# Reading a nanobody's interface with a PqqD family protein

The starting design is a 122-residue nanobody that lays its CDR3 loop against a PqqD family protein from Eubacteriales. Structures and binding changes here all come from computation, with nothing measured in the lab.

Target: MKYKIKEGFVVRTVAAQTVAVPVGKRTTELHGVITLNESGCILWKALEKGMDIEQLTALLVEQYEVEPDQAKKDVENFLESLREQKVLL

Starting nanobody: QVQLVESGGGSAQPGGSLRLSCAVSGSLLGLVAMGWFRQAPGKQRELVARIIASTGETNYADSVKGRFTISRDNGWNTVYLQSNSLKPEDSAVYYCNVIKTDKSGLMEVWYWGQGTQVTVSS

Co-folded model of the target and the binder:
Amino acid sequence: MKYKIKEGFVVRTVAAQTVAVPVGKRTTELHGVITLNESGCILWKALEKGMDIEQLTALLVEQYEVEPDQAKKDVENFLESLREQKVLL
Amino acid sequence: QVQLVESGGGSAQPGGSLRLSCAVSGSLLGLVAMGWFRQAPGKQRELVARIIASTGETNYADSVKGRFTISRDNGWNTVYLQSNSLKPEDSAVYYCNVIKTDKSGLMEVWYWGQGTQVTVSS
Repeated sequence: MKYKIKEGFVVRTVAAQTVAVPVGKRTTELHGVITLNESGCILWKALEKGMDIEQLTALLVEQYEVEPDQAKKDVENFLESLREQKVLL
Repeated sequence: QVQLVESGGGSAQPGGSLRLSCAVSGSLLGLVAMGWFRQAPGKQRELVARIIASTGETNYADSVKGRFTISRDNGWNTVYLQSNSLKPEDSAVYYCNVIKTDKSGLMEVWYWGQGTQVTVSS
């Protein structure tokens, strides 16, 4: 199952932190802004294209010295958080 | 999600006081901080006061130190700003702010209220 971020966010990186700001109709679904650390930014950009959990997990494992089970848990938690914020299609 | 509703704004005389309140509803899982920001016309939104959830530490803008006090109830369902010795330069829209980290630790969400106007007469 592939996951994808909805359209309608302006994304900017300032001082090594990435900010995703809802615009248009996303403002009726999210009453705030999302900030992302480096790993979160990697996953966000991958999700703009659409990816499954295995692909997202591989991105974290490839970029960092992290156990695959922990990376998968972080990906699953991240996806759950994005769904809670109504960011995913 | 978290919803924030500010109240307690209004008009004051110089030297007067106002007590701002922010009702916080929704899950507080991952709470990092609660605070108050303000924005005057033509200016950037600026931090006024903040409480760090894990330590209870408070931070204040230099312009309000000794005059404003941030506090909260035991459950973090209400955050207060006691604003004393008000000056015309304190006039602004005051926004409640809640910062939460997510379960993954990869993101934070900054929630904002709609704001409450504070106007101090000159």

Numbering runs sequentially along each chain, without an antibody scheme. The backbone of binder L106, E108 and W110 hydrogen-bonds to that of target N37, T35 and V33, pairing along a strand. Binder residues 102 to 104 lie against a target helix, while M107 nestles between strand and helix. Each mutant is compared with the parent sequence, the best design so far.

## D102T

Does D102T raise, lower or preserve binding?

Prediction: It preserves it, and the parent sequence stays.

Threonine still rests on target S81 but loses aspartate's hydrogen bond to it. Binder K103 gains a salt bridge with target E80, which may compensate.

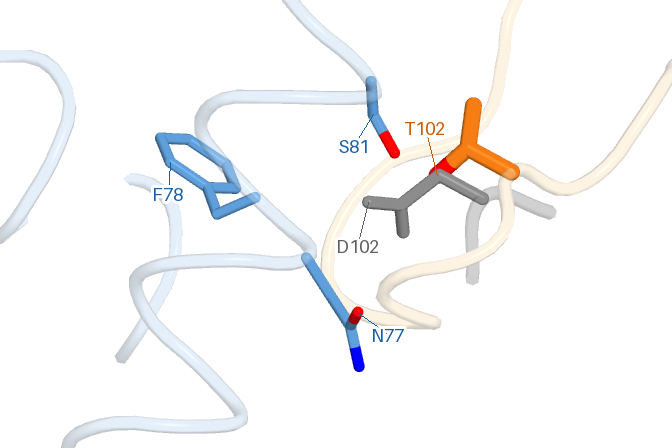
D102T beside target N77, F78 and S81, with the old side chain gray, the new one orange and target residues blue. Only one of the repeated predictions is pictured each time, with dashes for its possible hydrogen bonds; the text goes by what most predictions agree on, which may be fewer bonds.

## L106G

Would the L106G mutant bind better or worse than the parent sequence?

Prediction: Far worse, so it is dropped.

Leucine lies against target G40 and F78 while its backbone bonds to N37. With glycine, no reliable placement emerges, suggesting that this side chain is a hydrophobic anchor.

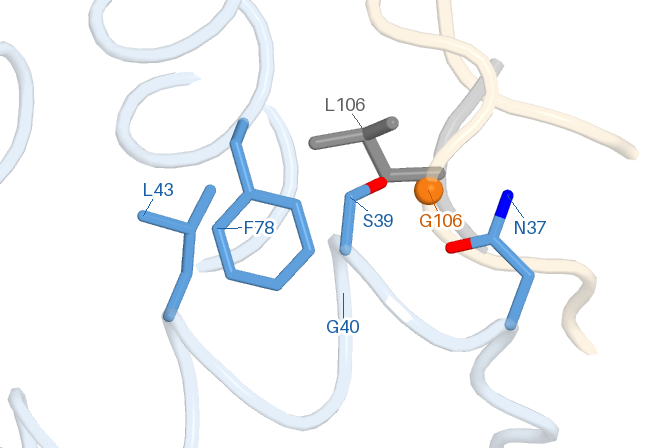
L106G with target N37, S39, G40, L43 and F78.

## S104N and L106V

Should S104N with L106V be a priority to make?

Prediction: No; binding falls sharply.

The original residues cover target D74, N77, F78 and G40, but the mutant cannot be docked with confidence. Valine may be too short or asparagine too bulky; their effects cannot be separated.

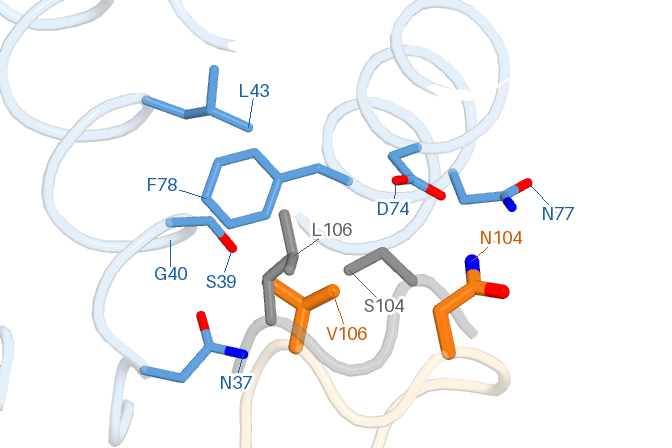
S104N and L106V with target N37, G40, D74, N77 and F78.

## S104G

If the parent sequence acquires S104G, which way does binding move?

Prediction: Steeply upward, and this mutant becomes the parent sequence.

Serine presses on target D74, N77 and F78, whereas glycine only grazes D74 and N77. Binder D102 loses its hold on target S81, but binder V109 and Y111 reach target I34 and L30. Glycine's small size and backbone freedom may let the loop settle better.

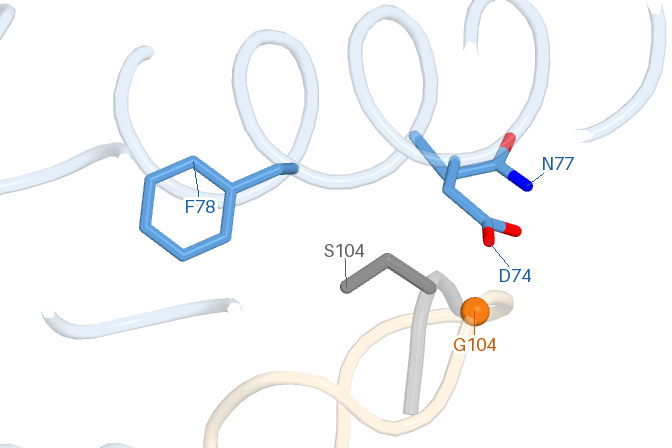
S104G with target D74, N77 and F78.

## K100R

True or false: would K100R favor binding?

Prediction: True, and the mutation is carried forward.

Lysine at this CDR3 position makes no lasting target contact. Arginine forms a salt bridge with E84 on the target helix, probably helped by its reach and broad charged tip.

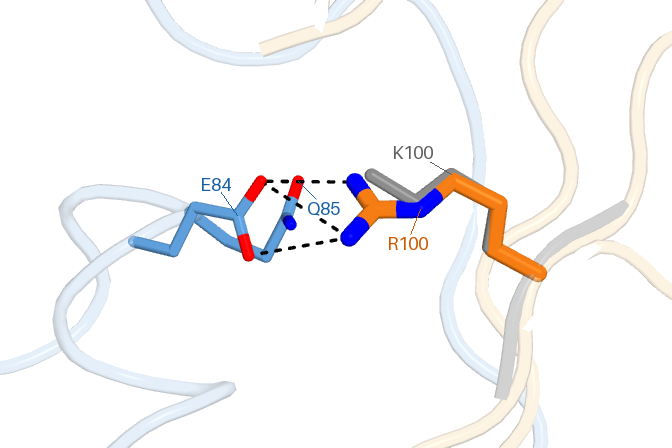
K100R with target E84 and Q85.

## K103Y

Does K103Y strengthen binding, weaken it or leave it alone?

Prediction: It weakens it greatly and is set aside.

Both side chains rest on target N77, so the contacts offer no explanation. Lysine's charge may suit a helix bearing acidic D74 and E80.

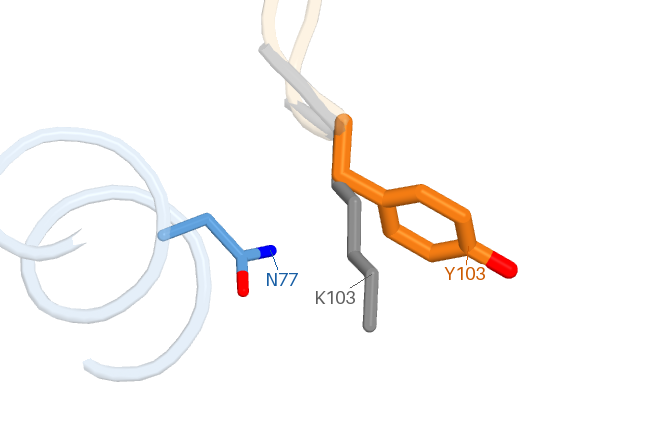
K103Y with target N77.

## D102T and E108D

Would a mutant with D102T and E108D bind better or worse?

Prediction: Much worse, so neither is kept.

Threonine leans on target S81, which aspartate now only brushes, and position 108 retains its backbone bond to target T35. Binder M107 gains target L36, but binder L106 and Y111 lose packing on target S39 and Q85. D102T's earlier neutrality casts suspicion on E108D, although the parent sequence has since changed.

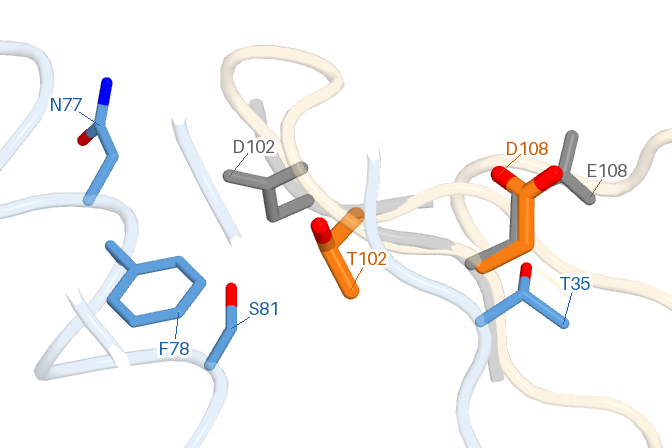
D102T and E108D with target T35, N77, F78 and S81.

## S27N and G104S

Does S27N with G104S deserve priority?

Prediction: No; binding declines, and the parent sequence stands.

In CDR1, asparagine hydrogen-bonds to target E84, which serine hardly reaches. Serine at 104 again presses on target D74, N77 and F78, while binder Y111 loses packing on target Q85. Undoing the glycine plausibly outweighs the new bond.

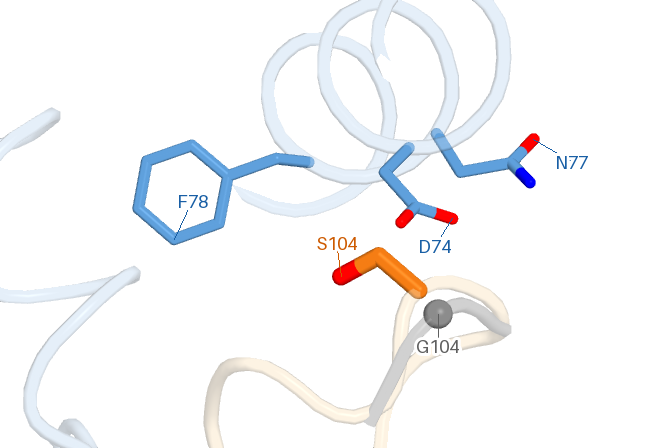
G104S with target D74, N77 and F78.

## G104S

With G104S alone, where would binding go?

Prediction: Far downward, so glycine stays.

Serine settles against target N77 and F78, and binder D102 regains its bond to target S81, yet Y111 again loses packing on target Q85. Added contacts here seem to cost a better fit elsewhere. The milder loss in the previous mutant suggests that S27N helps.

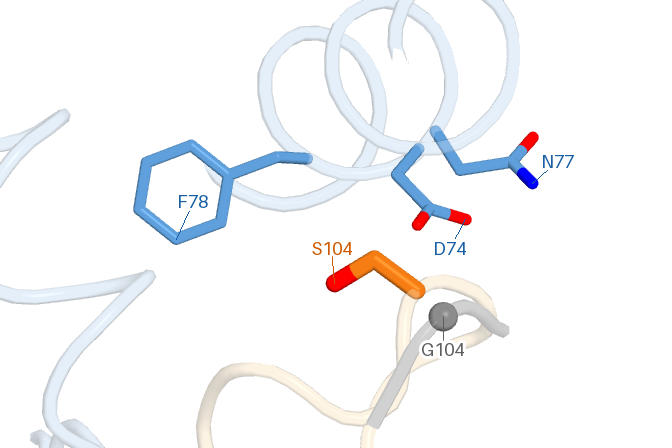
G104S with target D74, N77 and F78.

## S54D

Is it true that S54D would favor binding?

Prediction: False; binding is essentially unaffected, and the parent sequence remains.

Neither residue at this CDR2 position holds a contact with the target, so the new charge presumably has nothing to act on.

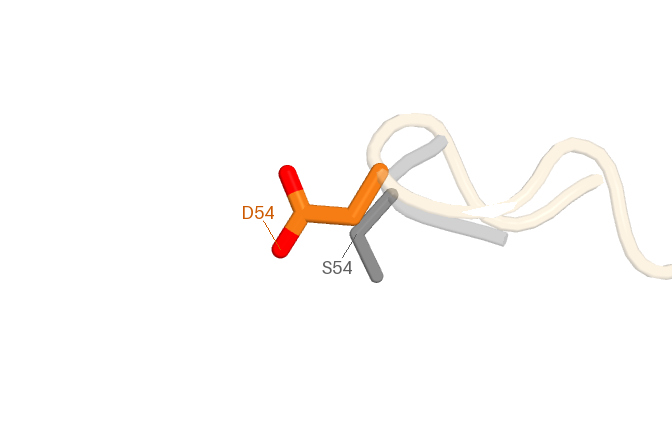
S54D, with no target residue near enough to draw.

## G104S and G105L

Do G104S and G105L together raise, lower or preserve binding?

Prediction: They lower it and are discarded.

Serine leans on target D74, and leucine keeps glycine's backbone bond to target N37 without adding packing. Binder L106 and Y111 lose target S39 and L30, while binder Q1 gains L30. The loss is smaller than with G104S alone, so leucine is not clearly harmful.

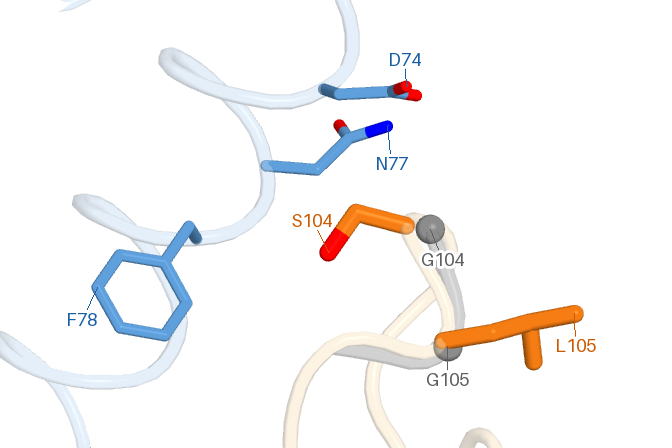
G104S and G105L with target D74, N77 and F78.

## S27N and V109F

Would S27N with V109F bind better or worse than the parent sequence?

Prediction: Better, and both mutations are carried forward.

Asparagine now packs against target E84. Phenylalanine keeps valine's contacts with target I34 and Q85 and adds S81, perhaps filling the space between strand and helix more fully. Binder Q1, M107 and W112 also gain contacts with target K86, L36 and H31, respectively. Neither mutation can take sole credit.

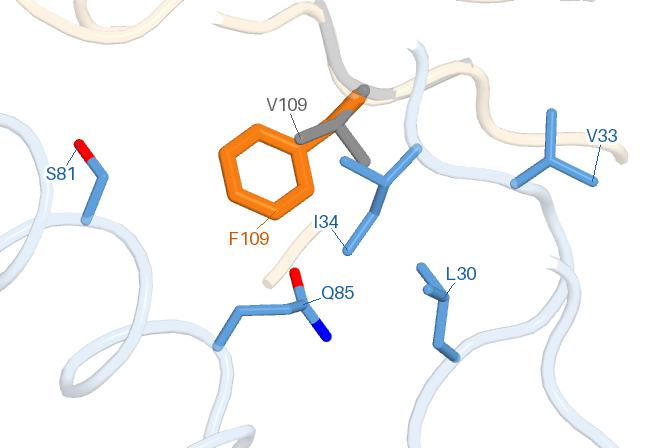
V109F with target L30, V33, I34, S81 and Q85.

## G104R

Is G104R worth prioritizing?

Prediction: No; binding drops steeply.

Where glycine skims the helix, arginine forms a salt bridge with target D74, hydrogen-bonds to Q70 and lies against N77. Binder D102 and K103 rearrange their contacts around N77. As with serine, attractive local contacts apparently cannot replace glycine's compactness or flexibility.

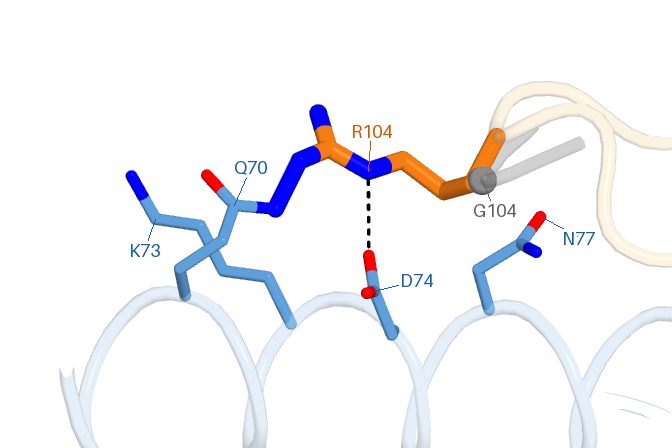
G104R with target Q70, K73, D74 and N77.

## F109I

If the parent sequence takes on F109I, which way does binding shift?

Prediction: Probably nowhere, so phenylalanine stays.

Isoleucine holds target I34 and Q85 but gives up S81, and binder M107 loses target L36. An aromatic ring therefore seems optional, provided a hydrophobic side chain fills the space.

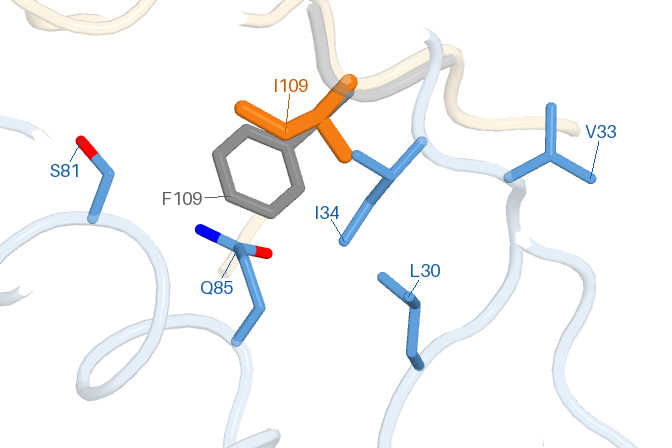
F109I with target L30, V33, I34, S81 and Q85.

## D102Y and F109G

True or false: would D102Y with F109G favor binding?

Prediction: False; the pair strongly disfavors it and is dropped.

No dependable pose is found. Glycine removes the side chain that meets target I34, S81 and Q85, while tyrosine adds bulk where aspartate only skirts the helix. Either could be responsible.

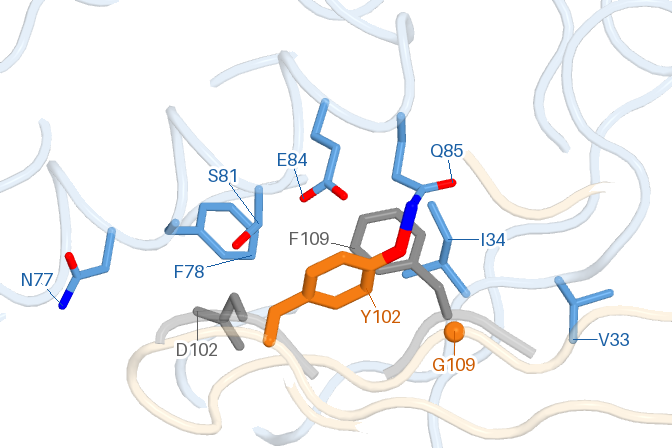
D102Y and F109G with target I34, N77, F78, S81 and Q85.

## R100T

Does R100T increase, reduce or maintain binding?

Prediction: It reduces it, so arginine stays.

Short, neutral threonine loses the salt bridge with target E84, and binder Q1 and N27 also let go of that residue. Since lysine fares worse too, arginine's geometry seems to matter alongside its charge.

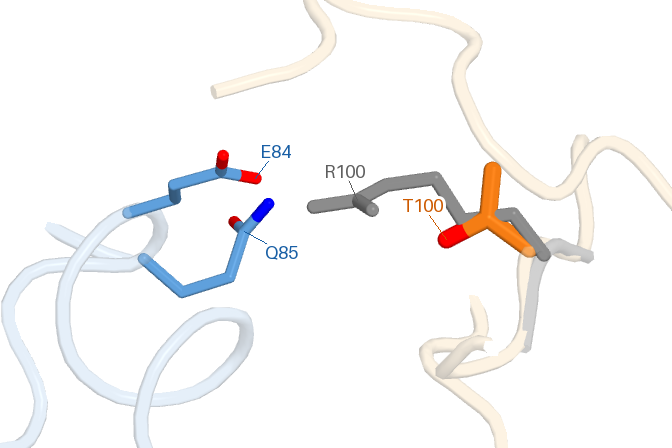
R100T with target E84 and Q85.

## The resulting design

The best design carries S27N, K100R, S104G and V109F. Its interface is modelled with confidence, and it is predicted to bind far better than the start.

Final nanobody: QVQLVESGGGSAQPGGSLRLSCAVSGNLLGLVAMGWFRQAPGKQRELVARIIASTGETNYADSVKGRFTISRDNGWNTVYLQSNSLKPEDSAVYYCNVIRTDKGGLMEFWYWGQGTQVTVSS

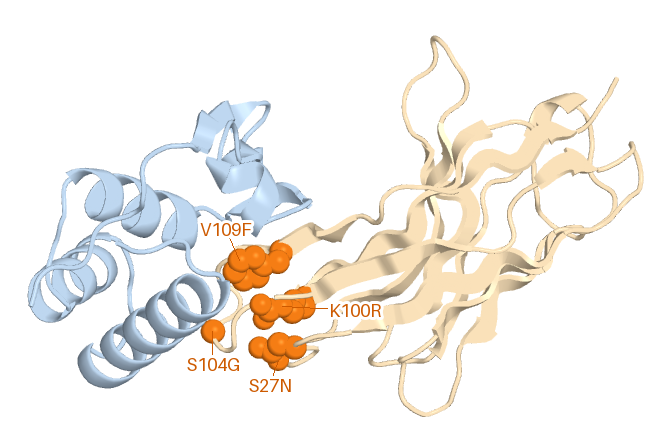
The whole final complex, with the target pale blue, the binder pale orange and side chains that differ from the start as orange spheres.

## What this target wants

The predictions favor a CDR3 whose backbone pairs with target V33, T35 and N37, with hydrophobic side chains alongside. Binder L106 meets target F78, M107 lies among target I34, F78 and L82, and phenylalanine or isoleucine at 109 spans target I34 and Q85. Binder W110 and Y111 extend this surface over target V33, L30 and Q85, though M107, W110 and Y111 are untested by mutation.

Along the target helix, the predictions favor glycine at binder 104, lysine over tyrosine at 103, and arginine at 100 to engage target E84, possibly supported by N27. They argue against stripping the side chain from 106 or placing serine or arginine at 104, however appealing the added contacts look. Shortening E108 and emptying position 109 are also suspect, though each appears only alongside another mutation.